The target is a DUF507 family protein from Actinomycetota.

Target sequence: MVDEIEEFVRRGKLWNKDDLNELIGRLEAEAEATDDPIPHQLSAPLRALLVRMRIGDVPNRLASDVEGIVYPRLWKVMEAARDGLPDAELRTRIEVFNRRLSRTFAQER

Starting nanobody, numbered sequentially along the chain: EVQLVESGGGLVQAGGSLRLSCVASGIIDSSSIMAWYRQPPGNERDWVATIASGRQFYADSVKGRFTVSRDNAKNTLYLQMNSLEPEDTATYYCWDDDRKIWGQGTLVTVSS

Here is the predicted structure of the unmutated complex.
Amino acid sequence: MVDEIEEFVRRGKLWNKDDLNELIGRLEAEAEATDDPIPHQLSAPLRALLVRMRIGDVPNRLASDVEGIVYPRLWKVMEAARDGLPDAELRTRIEVFNRRLSRTFAQER
Amino acid sequence: EVQLVESGGGLVQAGGSLRLSCVASGIIDSSSIMAWYRQPPGNERDWVATIASGRQFYADSVKGRFTVSRDNAKNTLYLQMNSLEPEDTATYYCWDDDRKIWGQGTLVTVSS
């Protein structure tokens, strides 16, 4: 989870569907291989975003705001995992990520 | 109760530079996510830059020209704006993403 997130954020290509799909796939594979729900809790909101990208449901005016949520919030999740913080803190940061992302699209409607 | 107060805005010629400051009335945690947004005249508020711990993130339109930083000892967030263009004309707002509070804004006008 740590290396995958760090690499994704460093590349800065959120709107590349293949890069986002690769991150999602690695998180889902980790959750399955380790029987740990936390990587899947993160991949779920990312998969919802990928679906929106594939069907063209990301308004251009929101693109910058979505980047301003995704990159810093992924970085905070990676820091928690890298620094060995409790799972509860990891889950909290993922929940904040999901809420911020969902709210941004809800406000557009 | 924390309040954010922006300053440093003004009139500048294209190609010029400005440094914006955002002073918090309370303690800003070094782990807090702080950001700059801007609202061009007659338009919606747009994300500009974010600092999360020691990592900075930028909108594509300002990459390489703007730098966000903070001084935790002074409870101050900065935005260094270089190579300013008329399209950068906006009211710039400081945002504390964890507390969900805005500053009052500081106007930047870039003349051609």

All structures and outcomes here were computed, and none was confirmed by experiment.

The first variant carried Phe57Met in the nanobody's CDR2, where the phenylalanine packed against the target's Val9, Tyr71, Pro72 and Trp75. It was expected to be a far weaker binder than the starting design. No reliable pose emerged, perhaps because a flexible chain could not replace a flat ring in that hydrophobic patch.

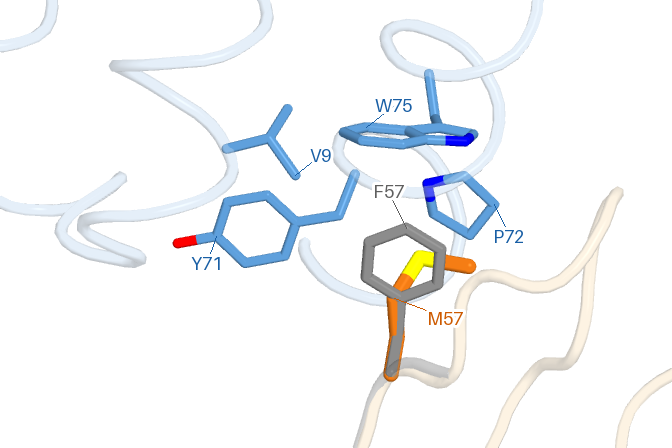
Phe57Met laid onto the earlier pose, with the old side chain gray, the new one orange and target Val9, Tyr71, Pro72 and Trp75 blue. Each close-up shows one of several predicted models, with close polar atoms joined by dashes; the text goes by what most predictions agree on, which may be fewer bonds.

Asp97Asn altered a CDR3 residue that formed salt bridges with the target's Arg73 and Arg100. This too gave a much weaker predicted binder, with no dependable placement. Asparagine is about the size of aspartate, so the missing charge was the likely cause.

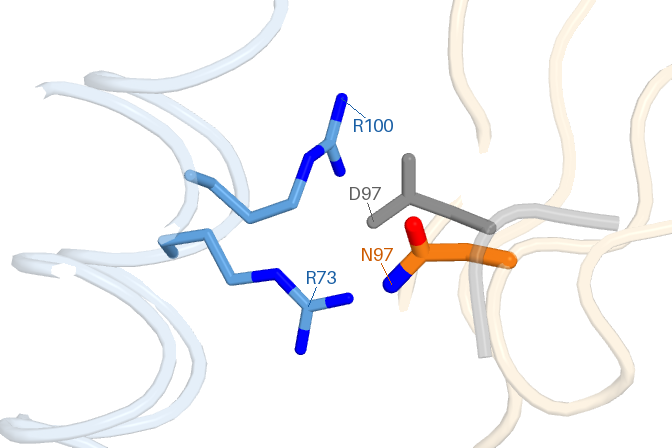
Asp97Asn laid onto the earlier pose, with target Arg73 and Arg100.

Phe57Leu and Asp97Ile together put aliphatic side chains in place of the ring on the hydrophobic patch and the acid between the arginines. The variant was expected to bind far more weakly. It could not be docked with confidence, and either edit might have been responsible.

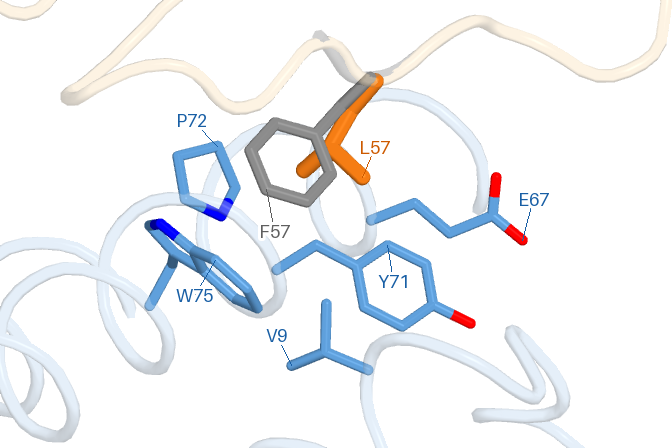
Phe57Leu laid onto the earlier pose, with target Val9, Glu67, Tyr71, Pro72 and Trp75.

Lys100Gln changed a CDR3 lysine that only grazed the target's Arg100. The variant was expected to be a stronger binder and became the incumbent. The glutamine packed against that arginine and hydrogen-bonded to the target's Arg103. Removing a positive charge from such basic surroundings probably helped.

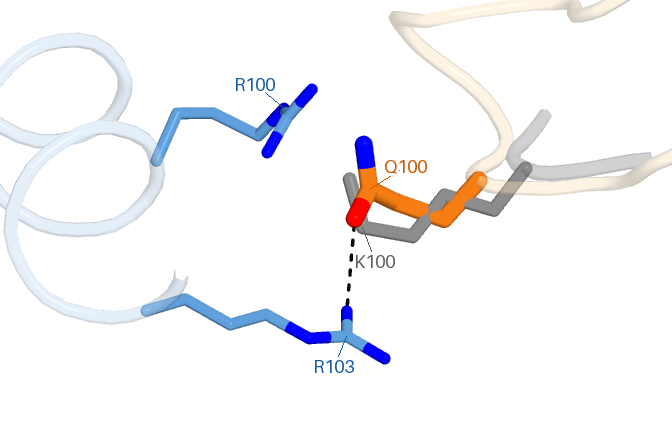
Lys100Gln beside target Arg100 and Arg103.

In CDR2, Arg55Met replaced an arginine lying against the target's Trp75. Predicted binding was essentially unchanged, and the incumbent stayed. Methionine packed on the same tryptophan, suggesting that the contact needed a long side chain's nonpolar surface more than its charge.

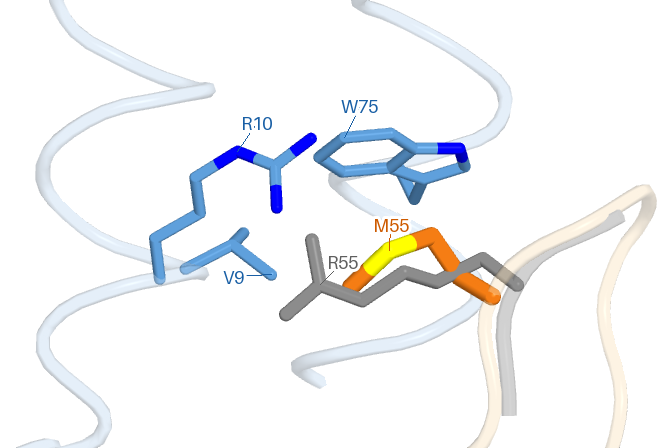
Arg55Met with target Val9, Arg10 and Trp75.

The next variant paired Arg55Met, again at Trp75, with Ala52Val, whose CDR2 alanine touched only the target's Lys76. A stronger binder was predicted, and both edits were carried forward. Val52 reached the target's Pro72 and Trp75 as well as Lys76, and Met55 added a contact with Arg10. Since Arg55Met alone had been neutral, the valine's fuller packing was the likely gain, though it may have needed the methionine. The improvement came even though the nanobody's Gln100 lost its hydrogen bond and its Asp60 sat near the like-charged target Glu67.

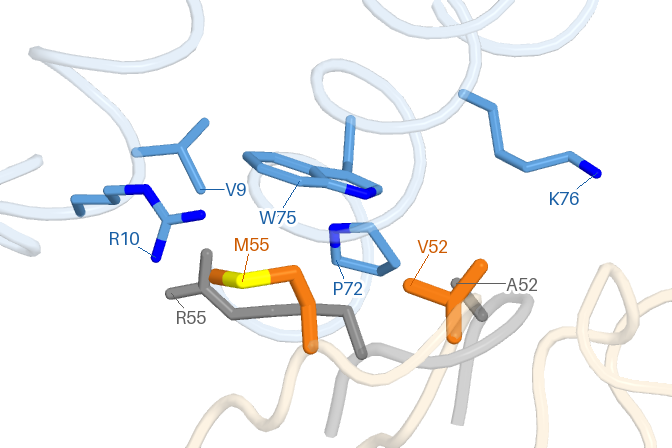
Ala52Val and Arg55Met with target Val9, Arg10, Pro72, Trp75 and Lys76.

Phe57Met returned with Asp97Tyr, removing the ring that now lay on the target's Val9, Tyr71 and Pro72 and the acid that bridged Arg73 and Arg100. Against the new incumbent, this was expected to be a far weaker binder. The pose was unresolved, as with Phe57Met alone, so the tyrosine's own effect could not be read.

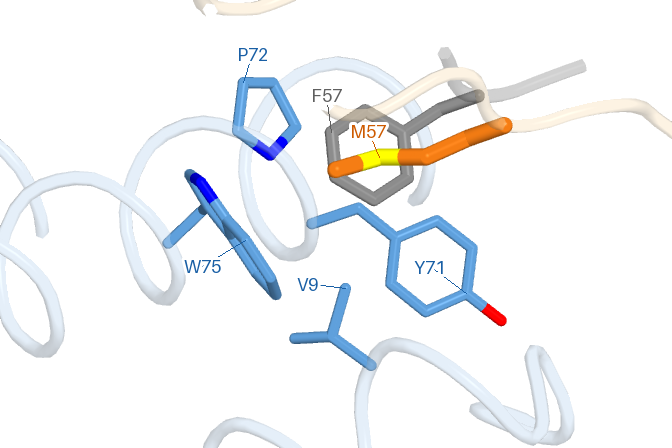
Phe57Met with target Val9, Tyr71, Pro72 and Trp75.

Ser31Asp, in CDR1, changed a residue with a backbone hydrogen bond to the target's Lys76. The variant was expected to bind about as well as the incumbent and was not kept. The aspartate preserved that bond and added a salt bridge to the lysine, which may have barely repaid the cost of shedding water from the charges.

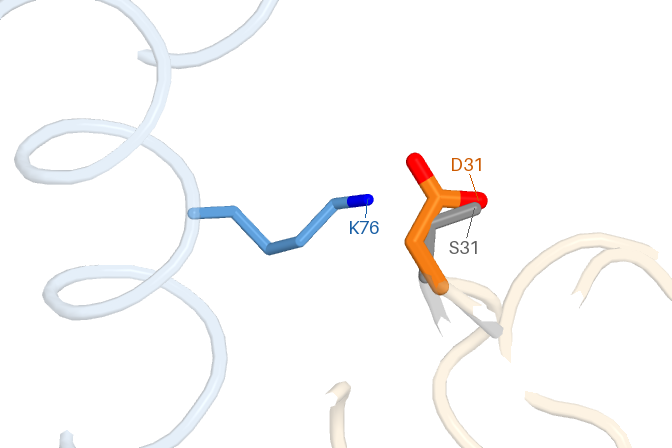
Ser31Asp beside target Lys76.

Nearby in CDR1, Ile33Lys replaced a side chain packed against the target's Pro72, Arg73 and Lys76. Predicted binding fell sharply. No trustworthy complex was found, plausibly because the edit exchanged hydrophobic packing for a positive charge between two basic residues.

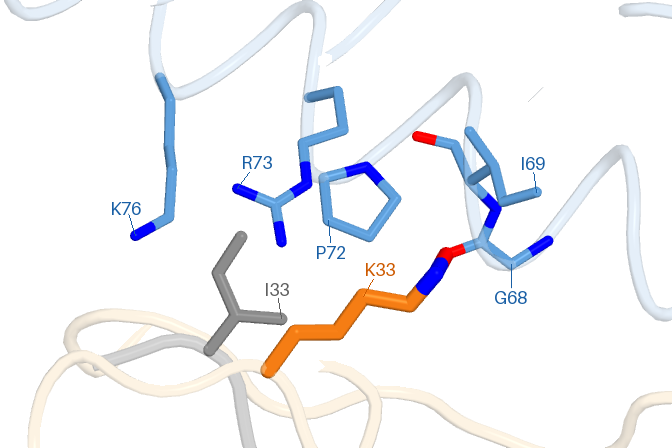
Ile33Lys with target Gly68, Ile69, Pro72, Arg73 and Lys76.

Val52Ile and Phe57Leu changed two residues that shared the target's Pro72, the valine also touching Trp75 and Lys76, and the ring Val9 and Tyr71. The pair was expected to make a much weaker binder. Both new side chains lost the proline while keeping their other partners. Poorer packing there was a reasonable explanation, but this variant could not separate the edits.

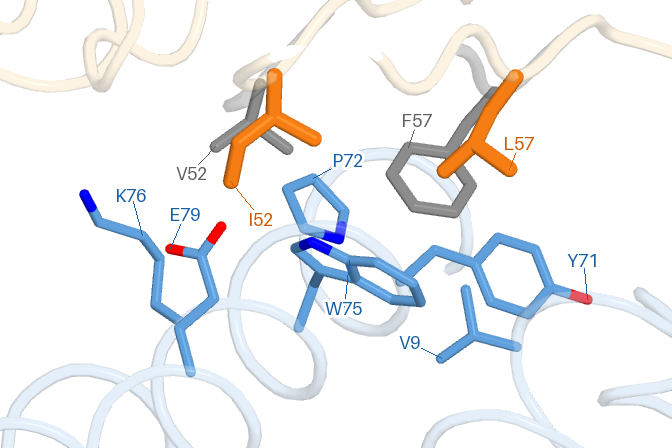
Phe57Leu and Val52Ile with target Val9, Tyr71, Pro72, Trp75, Lys76 and Glu79.

Ile33Val took one carbon from the side chain resting on the target's Pro72, Arg73 and Lys76. Expected to be a stronger binder, this variant took over as incumbent. Valine kept all three contacts, and the nanobody's Asp97 regained packing against target Arg100. The smaller residue may have let CDR3 settle closer, though its own contacts did not explain the gain.

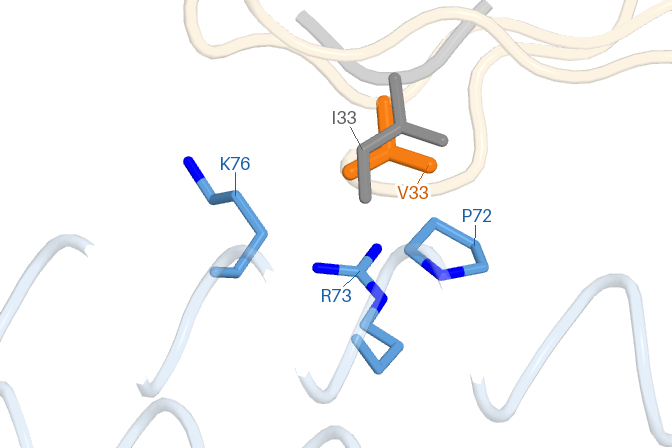
Ile33Val with target Pro72, Arg73 and Lys76.

Asp97His replaced the aspartate, which by now combined that packing with both salt bridges and a backbone hydrogen bond to the target's Arg73. The prediction was for a far weaker binder. Histidine packed against the target's Ile69 and both arginines and hydrogen-bonded to each arginine, but formed no salt bridge. Those contacts apparently could not substitute for a negative charge.

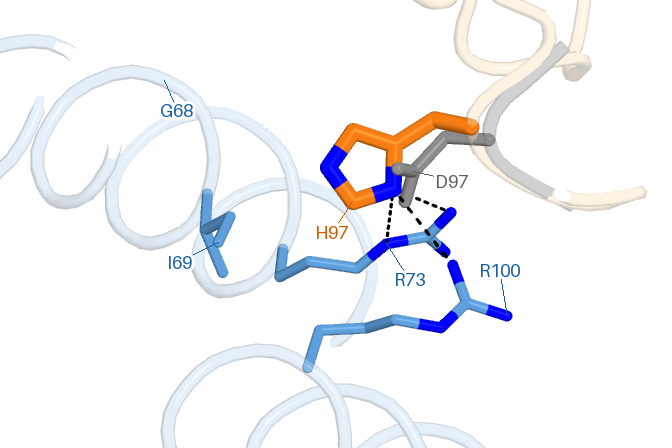
Asp97His with target Gly68, Ile69, Arg73 and Arg100.

Ser31Asp, at the backbone bond to target Lys76, was then combined with Gly54Asp, at a CDR2 glycine with no consistent target contact. No real change in binding was expected, and neither edit was retained. Asp31 kept the backbone bond without a salt bridge, while Asp54 lay near the target's similarly charged Glu79. Small gains and losses elsewhere in the interface may have cancelled out.

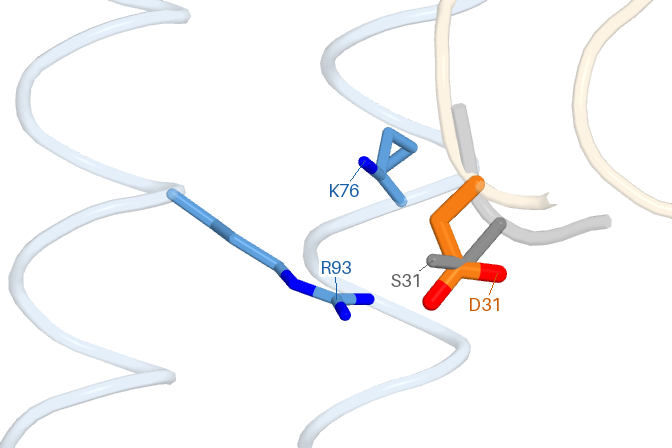
Ser31Asp with target Lys76 and Arg93.

Asp97Asn was repeated on this incumbent, again removing the acid paired with the target's Arg73 and Arg100. It was expected to be a far weaker binder here too. The pose was once more uncertain, suggesting that the accumulated edits had not eased the dependence on that charge.

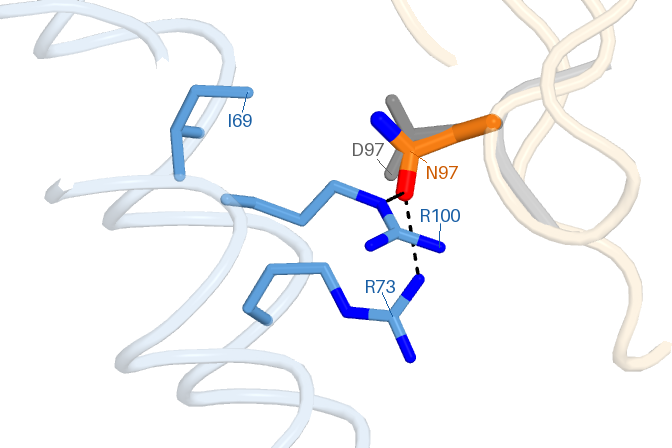
Asp97Asn with target Ile69, Arg73 and Arg100.

Asp97Glu lengthened the same bridging acid, while Gln100Lys restored lysine where the glutamine only brushed the target's Arg100 and Arg103. The result was a weaker predicted binder. Glu97 kept both salt bridges but lost the backbone hydrogen bond, the lysine sat near the target's Arg99 and Arg103, and the nanobody's Val33 lost Pro72 and Arg73. Charge repulsion would fit the earlier benefit of removing this lysine, but the longer acid may also have contributed.

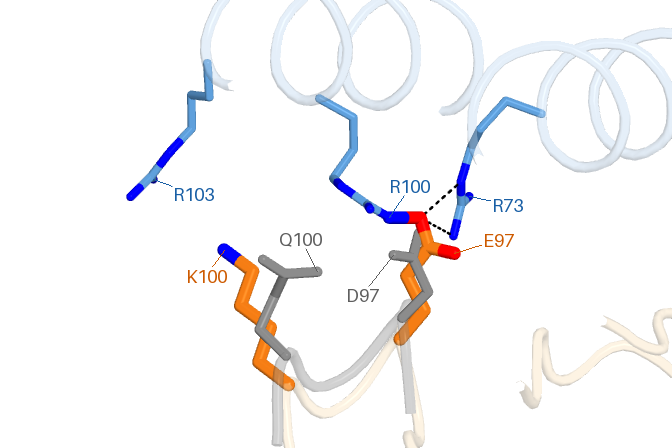
Asp97Glu and Gln100Lys with target Arg73, Arg100 and Arg103.

Ser31Glu placed a longer acid at the serine whose backbone bonded to target Lys76. Binding was expected to stay much the same, and the incumbent remained. Glutamate kept that bond and formed salt bridges with the target's Lys76 and Arg93. As with aspartate, these possibly exposed ion pairs seemed to add little.

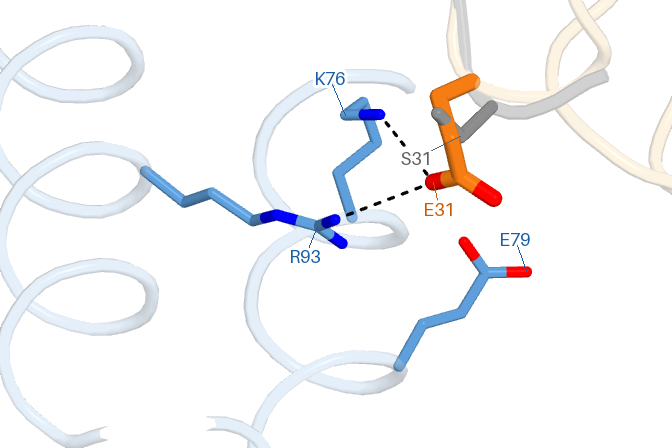
Ser31Glu with target Lys76, Glu79 and Arg93.

Phe57Leu was made on its own, replacing the ring on the target's Val9, Tyr71 and Pro72. This variant was expected to be a far weaker binder. Leucine touched the same three residues, although the framework's Trp47 lost its backbone hydrogen bond to target Asp65. The ring's breadth and rigidity probably mattered more than simply making contact, and this edit alone could have accounted for the losses in the earlier pairs containing it.

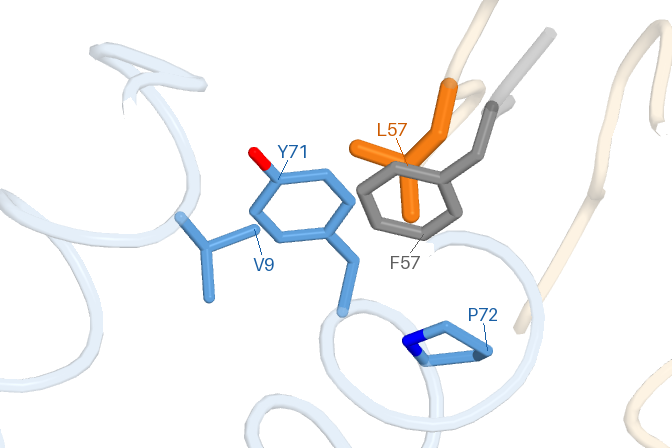
Phe57Leu with target Val9, Tyr71 and Pro72.

The best design overall carried Ile33Val, Ala52Val, Arg55Met and Lys100Gln. It had a confidently modelled interface and was expected to be a far stronger binder than the start.

Final sequence: EVQLVESGGGLVQAGGSLRLSCVASGIIDSSSVMAWYRQPPGNERDWVATIVSGMQFYADSVKGRFTVSRDNAKNTLYLQMNSLEPEDTATYYCWDDDRQIWGQGTLVTVSS

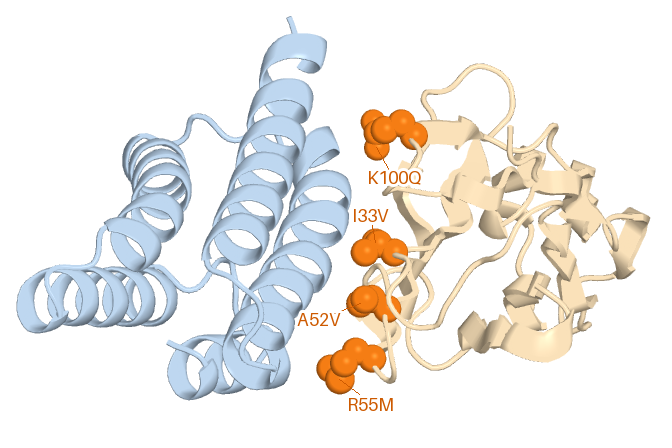
The final complex, with the target pale blue, the nanobody pale orange and the side chains that differ from the start as orange spheres.

The predictions favored a binder with two anchors on this helical surface: the aromatic Phe57 against the target's Val9, Tyr71 and Pro72, and the acidic Asp97 between its Arg73 and Arg100. Around target Pro72 and Lys76 they favored compact hydrophobic side chains, with valine at nanobody positions 33 and 52. Position 55 accepted either arginine or methionine against target Trp75, and acids at position 31 brought no clear benefit. The nanobody's Trp47, Thr50, Ser53 and Asp98 also held contacts in the final model but were never varied. The changes to avoid, by these predictions, were an aliphatic side chain at 57, loss of the negative charge at 97, and lysine at 33 or 100, where the target was already positively charged.